Tuning a nanobody against a cytochrome c

The target is a cytochrome c from Acidobacteriota: MTNRRLGALAALLSLAPLPLLAAEPSRSETWMTYCAVCHGDDGKAQTEKGKEKGARDLTNRKWQDSVDDPRLLKSITKGRDKMPAFGKKLTAEEIQALVEEVRAIGGKKGS

The starting binder is a 113-residue nanobody: DVQLQASGGGSVQAGGSLRLSCVASQNIVSKAIMGWYRQVPGSQRERVALIGDDIINYAGSVEGRFTISRDNAKNSIYLQMNNLKPEDSAVYYCRALIGRAYWGQGTQVTVSS

Predicted structure:
Amino acid sequence: MTNRRLGALAALLSLAPLPLLAAEPSRSETWMTYCAVCHGDDGKAQTEKGKEKGARDLTNRKWQDSVDDPRLLKSITKGRDKMPAFGKKLTAEEIQALVEEVRAIGGKKGS
Amino acid sequence: DVQLQASGGGSVQAGGSLRLSCVASQNIVSKAIMGWYRQVPGSQRERVALIGDDIINYAGSVEGRFTISRDNAKNSIYLQMNNLKPEDSAVYYCRALIGRAYWGQGTQVTVSS
């Protein structure tokens, strides 16, 4: 005796992957390629090379307030102390984006 | 609150000149990375020129023909555009980067053959 019974087809709800929404932007590819080795992903300059080169802790609020954006542009473009110049390696658009990224690292939400 | 007012656009024949002006609402031109950008419909906005500290940078397509300058006393920047070409036709925007980006309203430049 075969007990072949085809009951109601159970509908399996497929879970579609939800789009991932970042709560906060991650570091740019330019940052990770050129800056993170010294300044870190977080801008605190706690990497081995950052300590060796005396890289600036970009999260320091007092320092952030002490420099203007043209100085950041100049430092990235022409270099400063042990920080290399990027004016020949990066476009002006990339360098301006890095200036904005430095400010984002130093800024806090709601501040 | 930073506000930027661009002016000086218009229509001109190829080979002609125009001078764009941008005045800021606060005394910020010496403390900002100032710039001119342009956009044609269907394209991304592109940098034309920027000035900050002693760094001046031009897009290759305008170098030698366009000159950015600033007047800190008038809280203004300018774009002198010489030897204009039809491909220079676009809406031109003034931009200030000071902590974040602020954009002016565009001014239309139209260059006819």

The site is mostly helical. Target residues P70, L73 and V99 offer a nonpolar patch, flanked by basic K74 and K78 and acidic D69, E93 and E100. The binder covers the patch with I33 in CDR1, meets the lysines with CDR2, and reaches D69 and E100 with CDR3. Its framework residues Y37 and R47 engage target Q96 and E93, respectively.

Numbering runs sequentially along each chain, not by an antibody scheme. Each trial modifies the baseline, the best design so far. All structures and outcomes are computed predictions, judged at the interface, rather than measurements.

1. Is G99R a downgrade from the baseline? No, it is a predicted upgrade, and it is kept. This CDR3 position retains its backbone hydrogen bond to target D69, while arginine adds a salt bridge to D65, a hydrogen bond to the Q64 backbone and packing against R103. These gains apparently outweigh sitting near R103's positive charge.

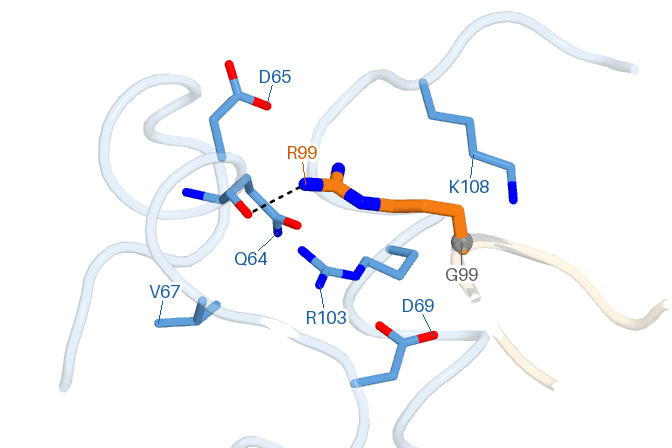
G99R is shown with the old side chain in gray, the new in orange, and target residues including Q64, D65, D69 and R103 in blue. In every panel, a dashed line is a polar contact in that particular model; only those that persist from model to model count as bonds in the text.

2. Is K31R+G52P likely to hurt the interaction? Yes, badly, according to the prediction. Binder K31 and G52 only graze the target around P70, and the variant has no reliable placement. Proline may distort the CDR2 backbone, but its effect cannot be separated from the arginine's.

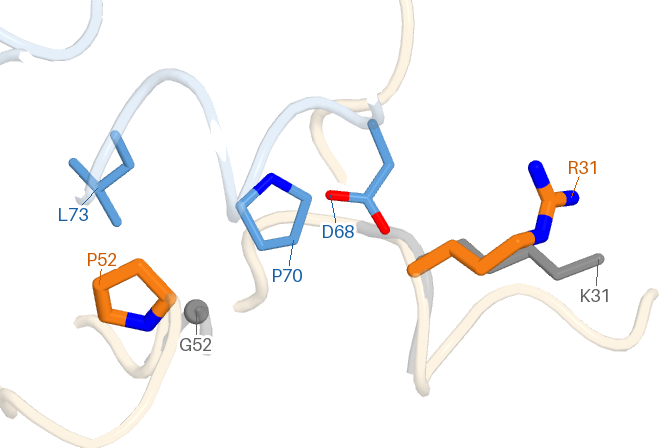
K31R+G52P is laid onto the earlier pose, beside target D68, P70 and L73.

3. Is I33F+R95D favorable or unfavorable for binding? Strongly unfavorable in the model, which finds no convincing pose. Binder I33 sits on the nonpolar patch, while R95 hydrogen-bonds to target Q96 and pairs with E100. Phenylalanine could crowd the patch, and aspartate would bring acid toward acid.

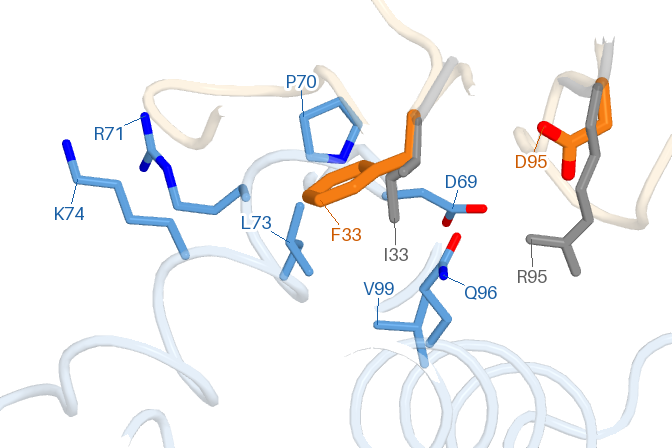
I33F+R95D is laid onto the earlier pose, near target P70, L73, Q96 and V99.

4. Is R99F+R100M likely to harm binding? Yes, the predicted harm is large, and the binder's position becomes uncertain. Phenylalanine cannot replace R99's salt bridge to target D65. Binder R100 has no lasting target contact, though replacing it also strips positive charge from CDR3.

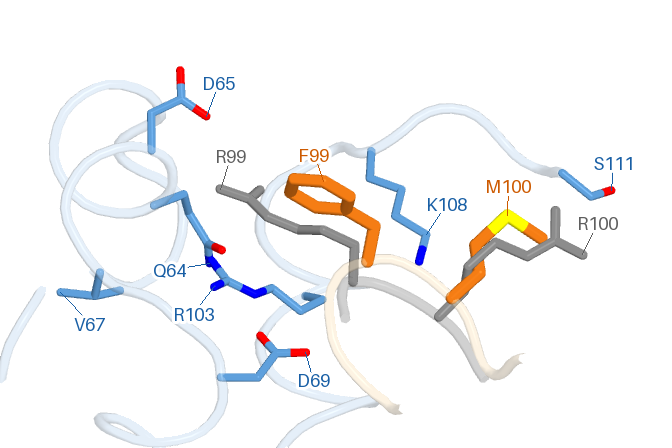
R99F+R100M is overlaid on the earlier pose, near target D65, D69 and R103.

5. Does A32D+R100Q make a better binder than the baseline? No, it is predicted to be far poorer, with no dependable pose. Binder A32 merely brushes target P70 and R100 makes no consistent contact, so lost contacts do not explain the drop.

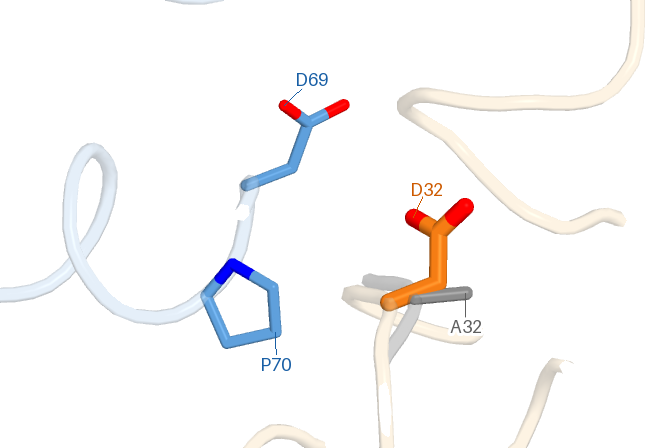
A32D is laid onto the earlier pose, beside target D69 and P70.

6. Should D54Q+R95S count as a downgrade? Yes, a steep one in the prediction. Binder D54 forms salt bridges with target K74 and K78, as R95 does with E100. Neutralizing both plausibly removes anchors on either side of the site, and no trustworthy pose emerges.

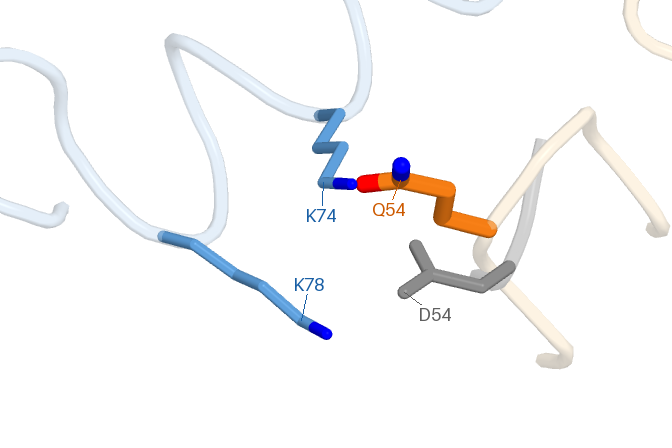
D54Q is overlaid on the earlier pose, facing target K74 and K78.

7. Would A32I+N57L hurt the interaction? Yes, it is expected to hurt greatly. Binder A32 lies at the edge of target P70, and N57 rests against A92. Either position might resist a branched nonpolar side chain, but without a reliable pose the cause stays open.

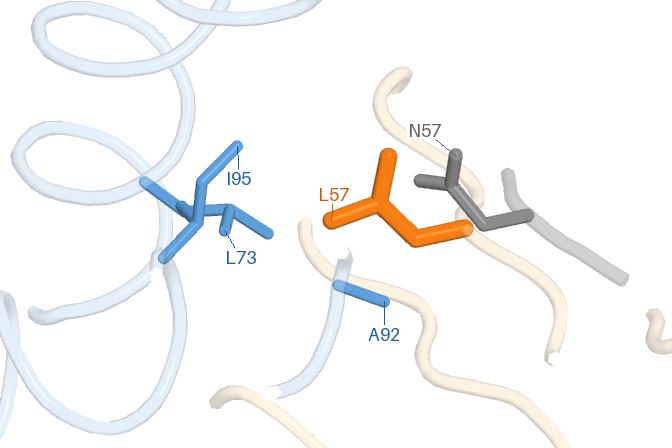
N57L is shown with target L73, A92 and I95.

8. Is S30D+L97S favorable or unfavorable? It is predicted to be favorable, and both changes join the baseline. Binder position 97 trades packing on target E100 for a hydrogen bond to D69, while position 30 loses its faint contact with P70. Elsewhere, binder D53 gains a salt bridge to target K74. A small polar residue may suit the acidic surroundings of 97, though neither change is tested alone.

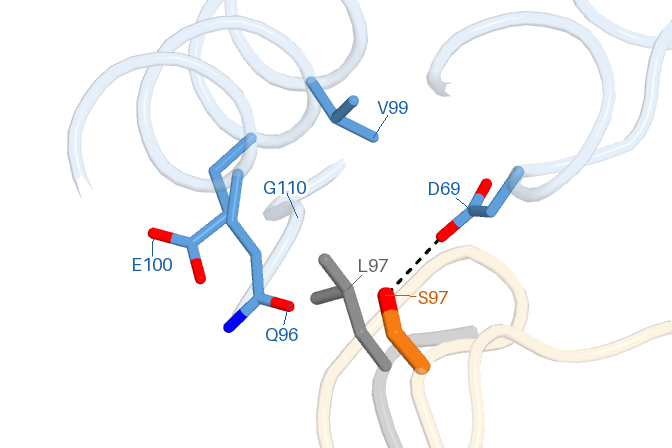
L97S is shown among target D69, Q96, V99 and E100.

9. Is S97F+R99G harmful to binding? Yes, the model ranks it lower. Binder F97 lies against target D69, V99, E100 and R103, but serine's hydrogen bond and arginine's salt bridge to D65 disappear. Binder Y37 also loses its hydrogen bond to target Q96. The added packing seems not to repay these polar losses.

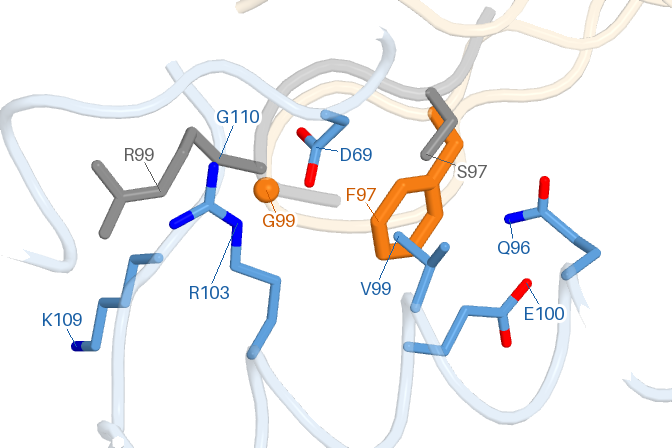
S97F+R99G is shown with target D69, V99, E100 and R103.

10. Is the D53S+D54S version a better binder? No, a much poorer one by prediction. Binder S53 still rests on target P70 and K74, and S54 hydrogen-bonds to K78, but their salt bridges to the lysines are gone. This side of the site appears to want negative charge, beyond simple polarity.

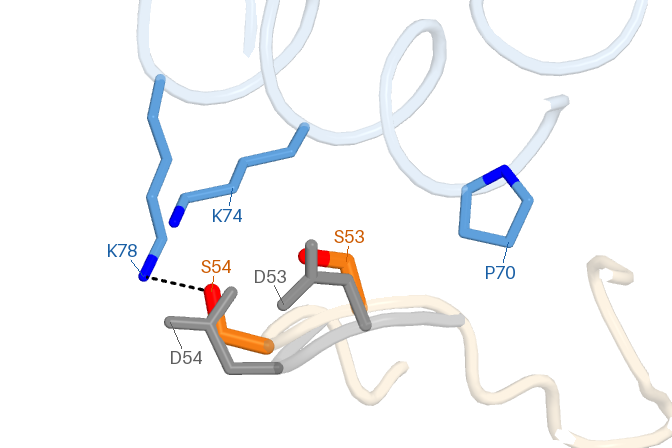
D53S+D54S is shown facing target P70, K74 and K78.

11. Is K31D a step down from the baseline? Yes, a large predicted step down. Binder K31 only skims target D68, D69 and P70, but aspartate puts a negative charge close to D68. Repulsion is the likely cause: charges can matter even where there is little direct contact.

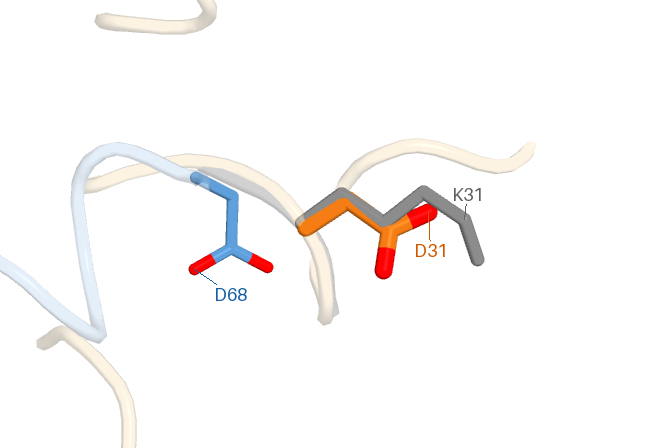
K31D is shown next to target D68.

12. Is I55F+R95Y likely to hurt the interaction? Yes, severely in the model, which cannot place the variant confidently. Binder I55 nestles against target L73, K74, T77 and K78, where a ring may fit poorly. Tyrosine also cannot reproduce R95's salt bridge to target E100.

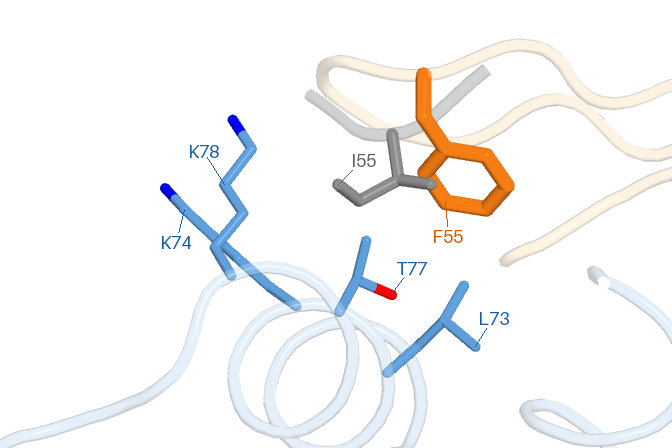
I55F is laid onto the earlier pose, against target L73, K74, T77 and K78.

13. Is I55W favorable or unfavorable for binding? It is computed to be very unfavorable. The binder adopts a different pose, with W55 against target R103 and A104 and a backbone hydrogen bond to G110. Tryptophan is probably too bulky for isoleucine's spot on the helix, which would fit the phenylalanine trial too.

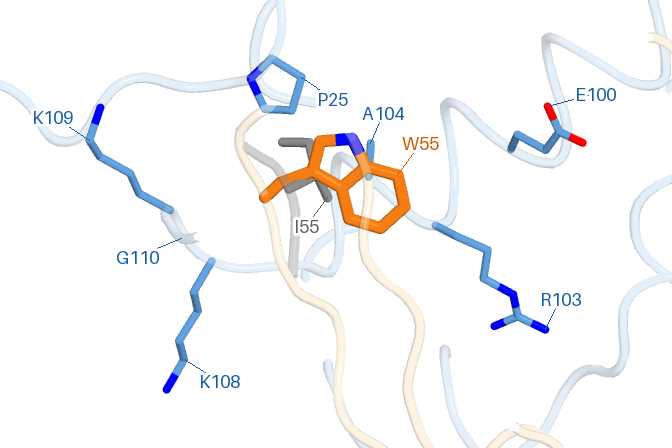
I55W is shown with the old binder laid onto the new pose, near target R103, A104 and G110.

14. Is R99T likely to be harmful? Yes, predicted binding suffers greatly. Threonine still touches target R103 but loses the D65 salt bridge and the backbone bond to D69. Binder Y37, R47 and D53 also lose contacts, while I98 and W103 gain hydrogen bonds to the target backbone. Since the original glycine also lacks the salt bridge, threonine's branched shape may do additional damage by shifting the loop.

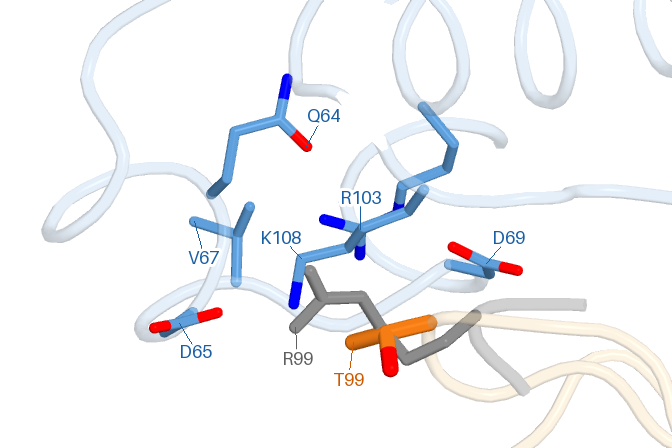
R99T is shown with target Q64, D65, D69 and R103.

15. Does A32S+A101V give a better binder? Yes, it is predicted to, and it becomes the baseline. Binder S32 grazes target P70 just as alanine does, while V101 packs against target E100, which alanine does not steadily reach. That contact could explain the gain, but serine may contribute too.

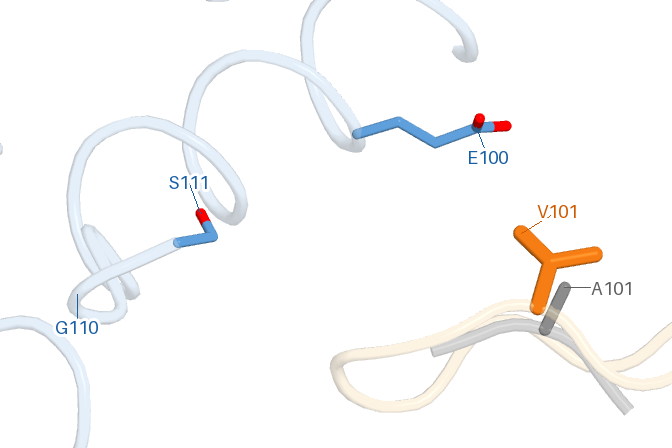
A101V is shown with target E100, G110 and S111.

16. Is D53W a downgrade? No, essentially a lateral move in the prediction, so the baseline stays. Tryptophan gives up the salt bridge to target K74, keeps P70 and reaches R71. Binder K31 and D54 gain packing on target D68 and K74, respectively, which may compensate. This hints that D54 is the more important of the two aspartates.

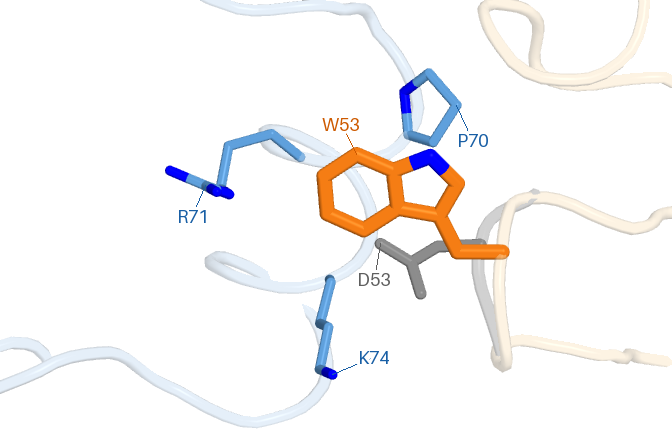
D53W is shown beside target P70, R71 and K74.

17. Would R100K hurt the interaction? No, predicted binding stays about the same, and the change is not kept. Binder R100 has no persistent contact, and lysine only brushes target G110. Preserving the charge at a peripheral position seems to alter little.

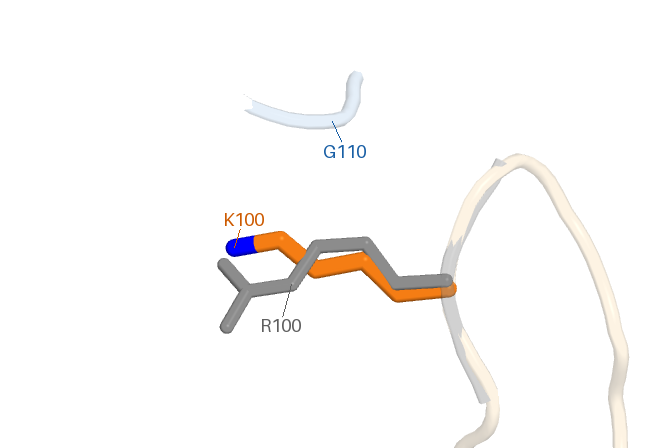
R100K is shown near target G110.

The best design overall carries S30D+A32S+L97S+G99R+A101V. It ranks far above the start, with a confidently predicted interface.

Its sequence is: DVQLQASGGGSVQAGGSLRLSCVASQNIVDKSIMGWYRQVPGSQRERVALIGDDIINYAGSVEGRFTISRDNAKNSIYLQMNNLKPEDSAVYYCRASIRRVYWGQGTQVTVSS

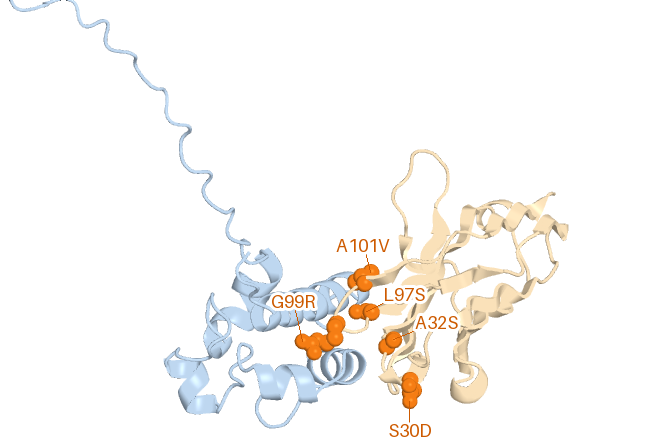
The final complex is shown with the target in pale blue, the binder in pale orange and the changed side chains as orange spheres.

The predictions favor a compact nonpolar center with matched charges around it. Binder I33 and I55 cover the surface around target L73. Acidic CDR2 residues face target K74 and K78, although position 53 also tolerates tryptophan. Binder arginines 47, 95 and 99 pair with target E93, E100 and D65, respectively, with R99 the best supported by single changes, while binder Y37 and L50 hold target Q96. A small polar residue at binder 97 and valine at 101 look useful, though each arrives with a partner change.

The predictions argue against a bulky ring at binder 55, an acid at 31, threonine at 99, and neutralizing 53 and 54 together. Every replacement of binder R95 also fares badly, always alongside another change, so keeping that arginine is the cautious choice.